Antibody Fv variants against tubulin-specific chaperone A

The target is tubulin-specific chaperone A from Pancrustacea: MADPRIKQLRIKTGILKRTYKEKISYEKEAEQIQEKIRKMQEEGQEVYYIKKQDQLLQETQNVIPDTQKRLNAAYHDLKTLVETETELEEAEEYLAAKAVIEESASHITA

The starting Fv is: VH: QITLKESGPTLVKPTQTLTLTCTFSGFSPFASLVEYSWIRQPPGKALEWLASIDHDGDTENNPSLKSRLTVTKDTSKNQVVLTMTNMDPVDTATYYCARSDSRYGQGHLFKVWGQGTLVTVSS VL: DIQMTQSPSSLSTSVGDRVTITCRASQGILDKLAWYQQKPGKAPKLLIYAASKLASGVASRFSGSGSGTDFTFTISSLQPEDVATYFCQQYYYDPWTFGQGTKLEIK

The site is a helical surface of the target, and residues are numbered sequentially along each chain. VL Y92 and Y93 cover a hydrophobic patch formed by target I11 and I15. Nearby, target R18 and K21 meet acidic residues of CDR-H2, with VL W96 lying against R18. CDR-H1 sits by target S25, Y26 and E29, while CDR-H3 reaches from Y26 across to V63 and D66. All structures and binding changes here are computational predictions, with nothing measured at the bench. Each design is made from the best one so far, called the parent.

The first design is VH G105R, and predicted affinity falls. The glycine, in CDR-H3, only grazes target E22 and R70. The variant cannot be placed reliably, so I can only suggest that a long cation beside R70 is unwelcome, or that the loop needs the flexibility of glycine.

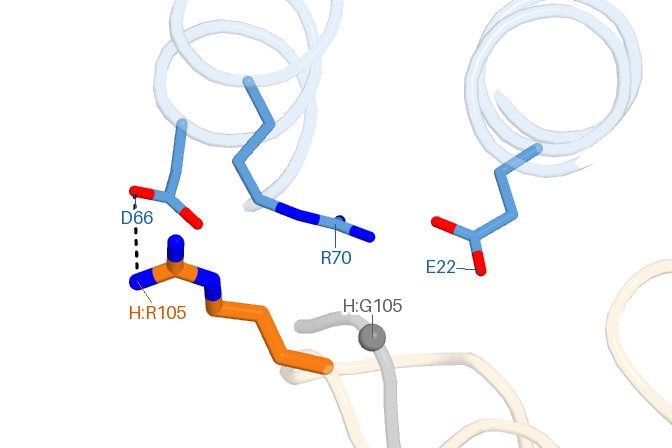
VH G105R near target E22, D66 and R70, with the old side chain gray, the new one orange and target residues blue. These views use one predicted model apiece and draw its polar contacts as dashes; some don't hold up in repeat predictions, and the text doesn't count them.

VH D54N + VL Y92W is predicted to destabilize the complex. In the parent, VH D54 forms a salt bridge with target K21, and VL Y92 rests on I11 and I15. One mutation removes a charge and the other enlarges a ring, but there is no dependable pose, and either could be responsible.

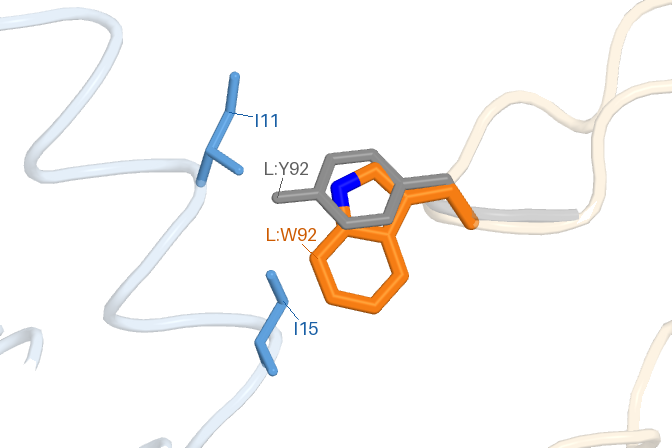
VL Y92W, laid onto the parent's pose, beside target I11 and I15.

With VH L33H + H108G, predicted affinity rises, and this becomes the parent. VH L33 lies against target S25 and Y26, whereas the histidine only brushes Y26, and VH G108 gives up a marginal contact with R18. The VH S102 side chain gains a hydrogen bond to target Y26, but VH F30 leaves E59, VH E60 leaves R18, and VL Y92 leaves I11. With so much lost, the contacts do not readily explain the gain.

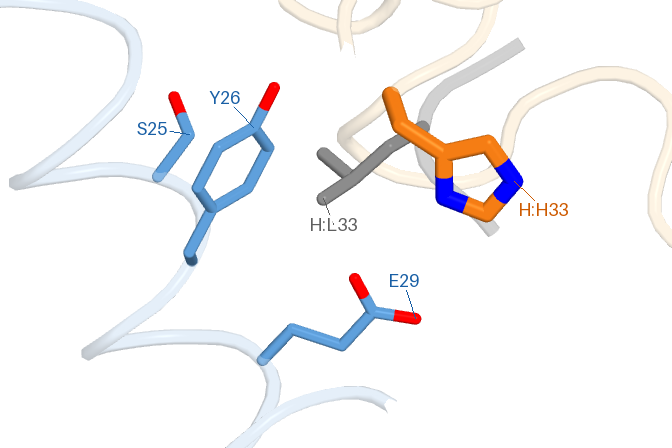
VH L33H beside target S25, Y26 and E29.

VH Y104G lowers predicted affinity sharply. The tyrosine lies across target V63 and D66, and without it no reliable pose emerges. Glycine removes the whole ring and loosens the backbone, so I infer that this residue anchors CDR-H3.

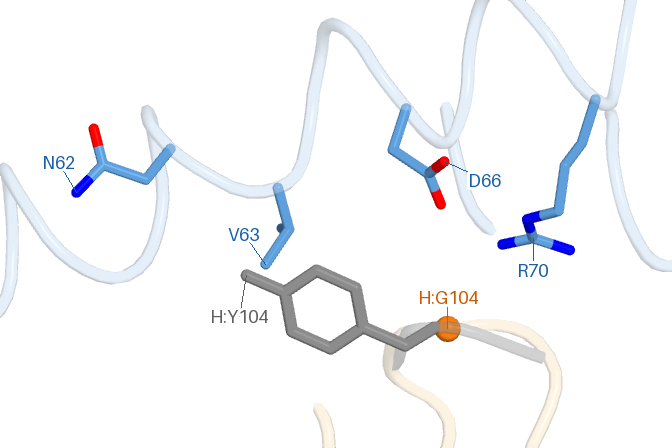
VH Y104G with target N62, V63, D66 and R70.

VH S102T is predicted to stabilize the complex and is carried forward. Threonine keeps the hydrogen bond to target Y26 and adds a methyl group, whose branching may help hold this part of CDR-H3 in position. VH S32 gains packing against target Y26 and a backbone hydrogen bond to E29, and VL Y92 recovers I11, although VH D58 packs less against K21.

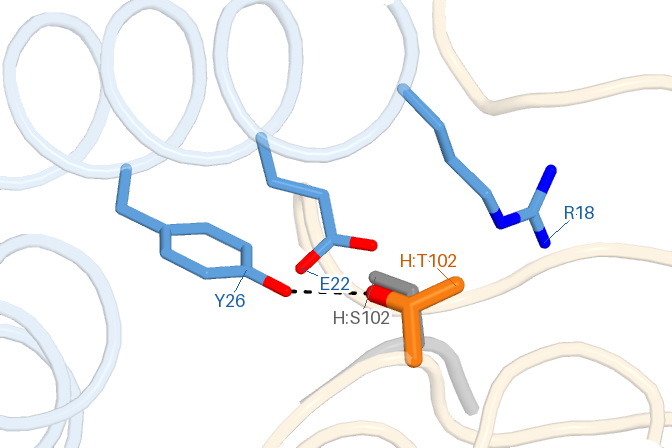
VH S102T among target R18, E22 and Y26.

Next comes VH R103H + G107I, for which predicted affinity falls steeply. In the parent, VH R103 leans on target V63 and VH G107 just reaches R18. Histidine lacks the long aliphatic stem of arginine, and isoleucine adds bulk where there was no side chain. Either might disturb CDR-H3, but the modelled pose is too uncertain to show how.

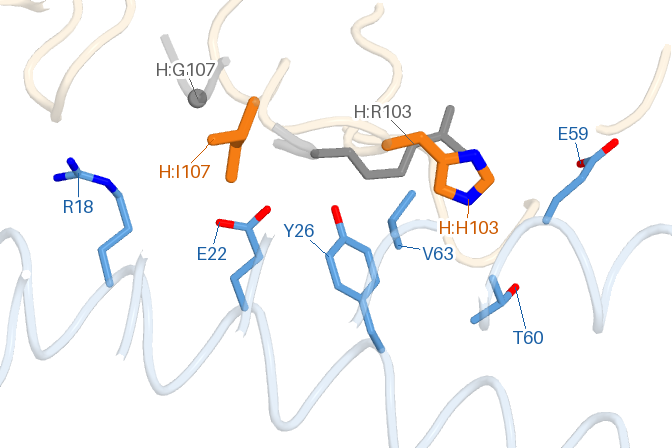
VH R103H + G107I with target R18, E22, Y26 and V63.

VH A31S + Y104G is predicted to destabilize the complex severely. VH residue 31 skims target E29 as either alanine or serine. At VH 104, the packing against V63 and D66 dwindles to glancing contact with D66 and R70, and VL Y92 also loses I11. Since Y104G alone is so costly in the previous parent, the missing ring is the likely cause.

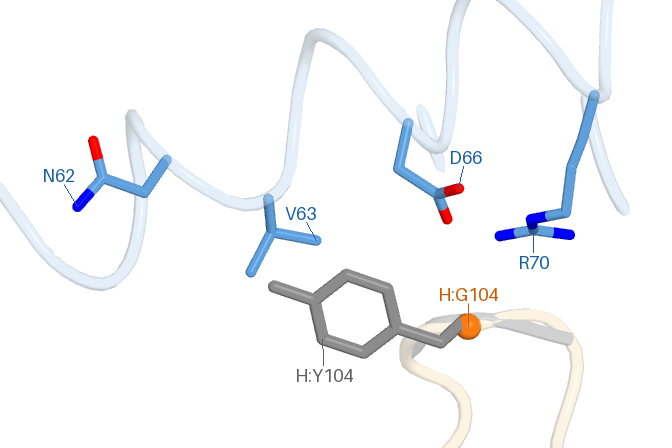
VH Y104G beside target N62, V63, D66 and R70.

VH T102F + VL Y92L brings a large fall in predicted affinity. The phenylalanine trades the hydrogen bond to target Y26 for packing against K21, E22 and S25, while the leucine loses the tyrosine's hold on I11 and I15, only grazing I15 and R18. The Fv shifts, and VH S32 loses contacts with S25, Y26 and E29. New salt bridges, from VH E35 to target K21 and VH E60 to K17, do not make up the difference.

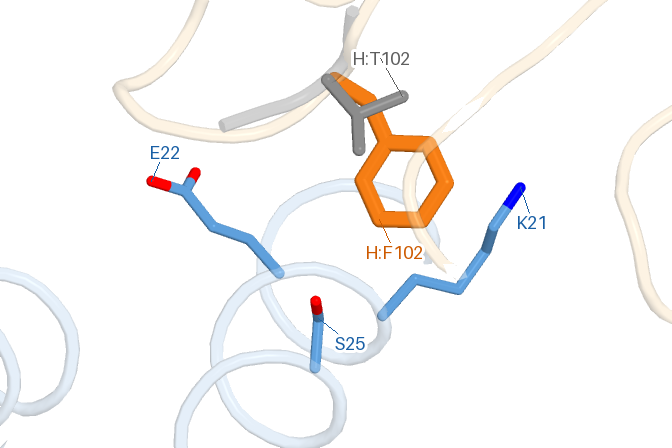
VH T102F near target K21, E22 and S25, with the parent laid onto the new pose.

Predicted affinity falls with VH F30I. Neither side chain makes a lasting contact with the target in this background, and the one loss is remote, between VL Y92 and target I11. The ring may support the shape of CDR-H1, but the contacts do not settle this.

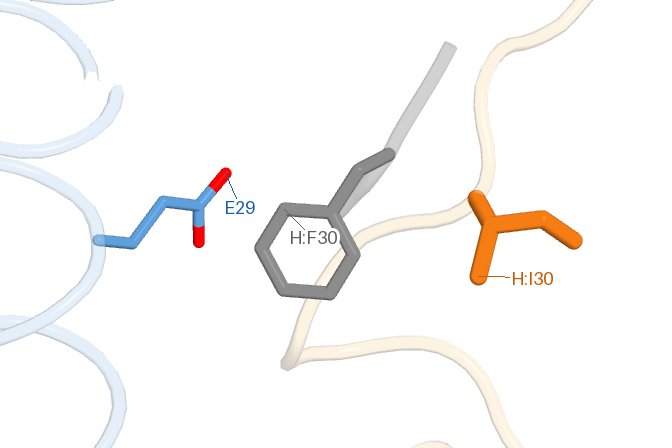
VH F30I with target E29.

For VH E60D + T102F, the prediction is a strongly destabilized complex. Neither acid at VH 60 engages the target steadily. The phenylalanine lies against target E22 and Y26 but has no hydroxyl for the hydrogen bond, and VH S32 again loses contacts with S25, Y26 and E29. That recurring pattern makes me suspect T102F, although neither design tests it alone.

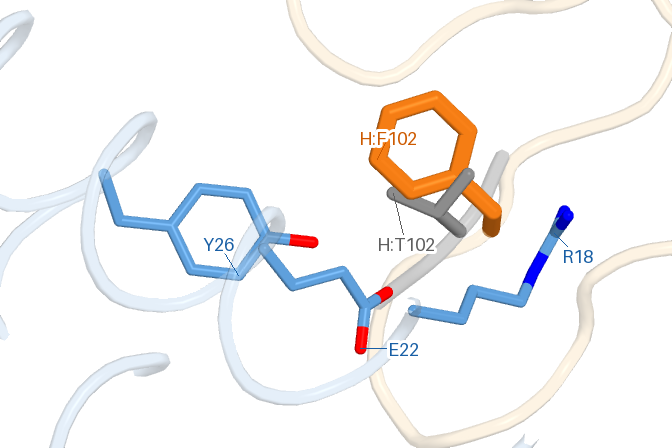
VH T102F among target R18, E22 and Y26.

VL Y93A + D94E raises predicted affinity, and both mutations pass into the parent. The tyrosine covers target I11 and G14, whereas the alanine sits against I15, and VL I2 takes up contact with I11. VL D94 has no stable partner, but glutamate, one methylene longer, forms a salt bridge with target R18. VL Q27 moves its hydrogen bond from K7 to Q8, and VH S32 gives up its Y26 packing and backbone bond to E29. The extra reach is an appealing explanation, though the smaller neighbor may matter as much.

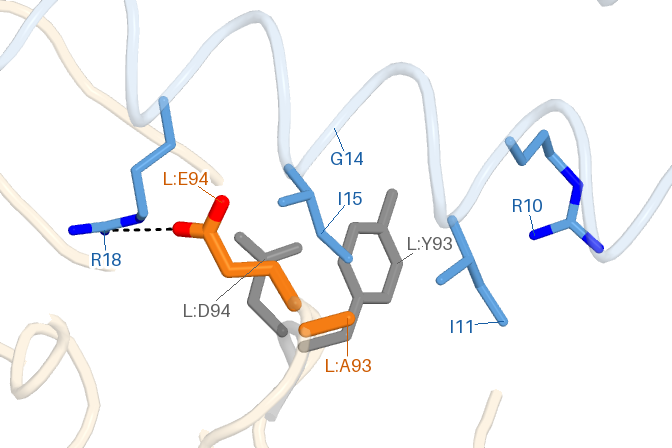
VL Y93A + D94E with target I11, G14, I15 and R18.

With VH D58W + R103L, predicted affinity drops. Tryptophan replaces a salt bridge to target K21 with packing along K17 and K21. Leucine keeps the arginine's contact with V63 and adds Y26, while VL I2 loses I11. The added hydrophobic contact apparently does not repay what is lost, but the cost cannot be assigned to either mutation.

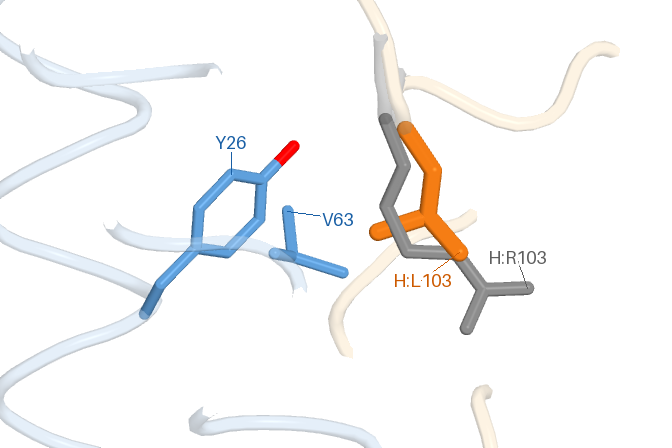
VH R103L beside target Y26 and V63.

VH A31S + D58K leaves predicted affinity about the same, so the parent stays. VH residue 31 still only skims target E29. The charge reversal removes the salt bridge from VH 58 to target K21, and the one from VH D56 goes too, but VH E35 now pairs with that lysine. The acids around K21 seem able to cover for one another.

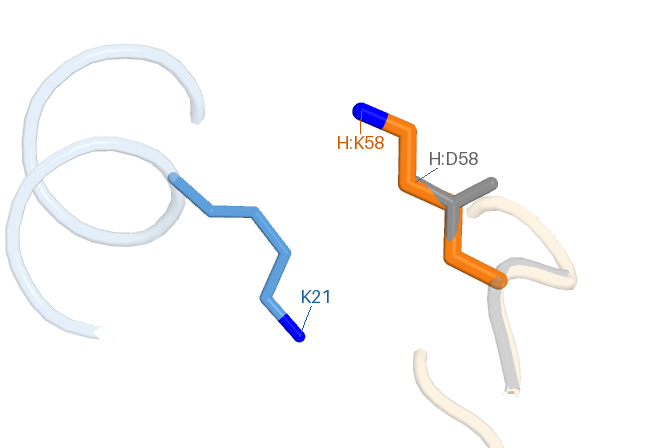
VH D58K beside target K21.

VH T102Y is predicted to destabilize the complex. Threonine both nestles against target E22 and hydrogen bonds to Y26, whereas tyrosine contacts both residues without making that bond. VH D58 gains packing against K21, but VH S32 loses its packing with E29 and VH D56 its salt bridge to K21. This single mutation supports the idea that the position suits a small side chain with a hydroxyl close to the backbone.

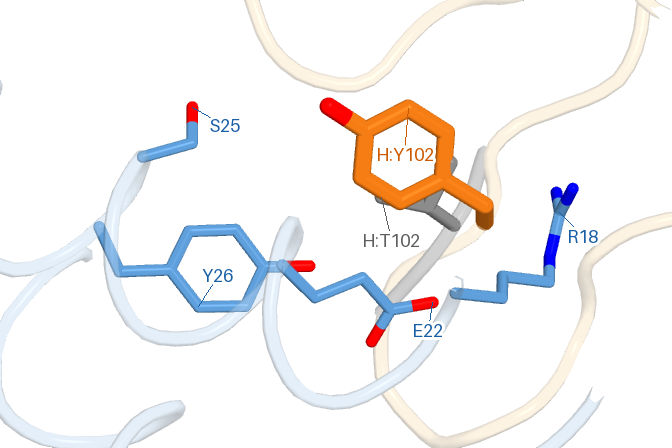
VH T102Y among target R18, E22, S25 and Y26.

With VH H33Y + G105Y, predicted affinity falls a long way. VH Y33 packs against target Y26 and E29, where the histidine only brushes Y26, while VH Y105 finds no steady partner in place of the glycine's faint contact with R70. Several hydrogen bonds involving backbone atoms appear, yet VH Y104 loses D66. A distorted CDR-H3 would fit both this and G105R, although H33Y may share the blame.

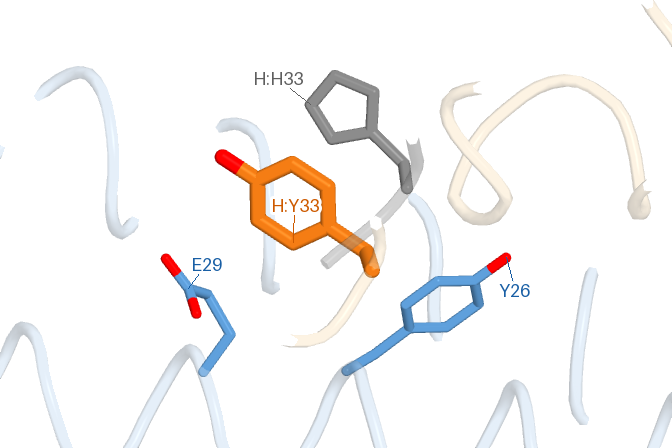
VH H33Y beside target Y26 and E29.

The best design of the series is VH L33H + S102T + H108G with VL Y93A + D94E, and its predicted affinity is far above that of the start, with a confidently modelled interface. Its sequence is: VH: QITLKESGPTLVKPTQTLTLTCTFSGFSPFASHVEYSWIRQPPGKALEWLASIDHDGDTENNPSLKSRLTVTKDTSKNQVVLTMTNMDPVDTATYYCARSDTRYGQGGLFKVWGQGTLVTVSS VL: DIQMTQSPSSLSTSVGDRVTITCRASQGILDKLAWYQQKPGKAPKLLIYAASKLASGVASRFSGSGSGTDFTFTISSLQPEDVATYFCQQYYAEPWTFGQGTKLEIK

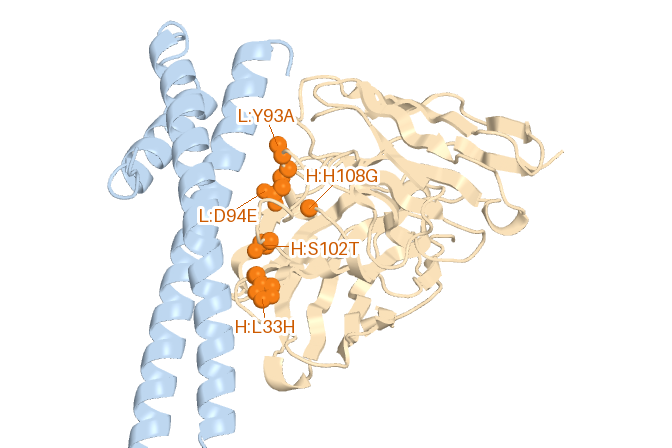
The whole final complex, with the target pale blue, the Fv pale orange and side chains that differ from the start as orange spheres.

Against this target, the predictions favor a CDR-H3 with tyrosine at VH 104 lying across target V63 and D66, supported by VH R103, and a small hydroxyl side chain at VH 102 bonded to Y26, with threonine ahead of serine. Beside that loop, a small polar VH S32 meets target S25 and E29. The basic residues are met by acids: VH D54, D56 and D58 surround target K21, with some latitude at 58, while VH E35 and VL E94 pair with R18 and VL W96 packs against it. Target I11 and I15 take hydrophobic cover from VL I2, Y92 and A93, with A93 + E94 favored as a pair.

The predictions argue against aromatic rings at VH 102, losing the ring at VH 104 or VH 30, and large side chains in place of VH G105, and less certainly VH G107. Extra contacts alone are a poor guide here, since several bulkier variants gain them while predicted affinity falls.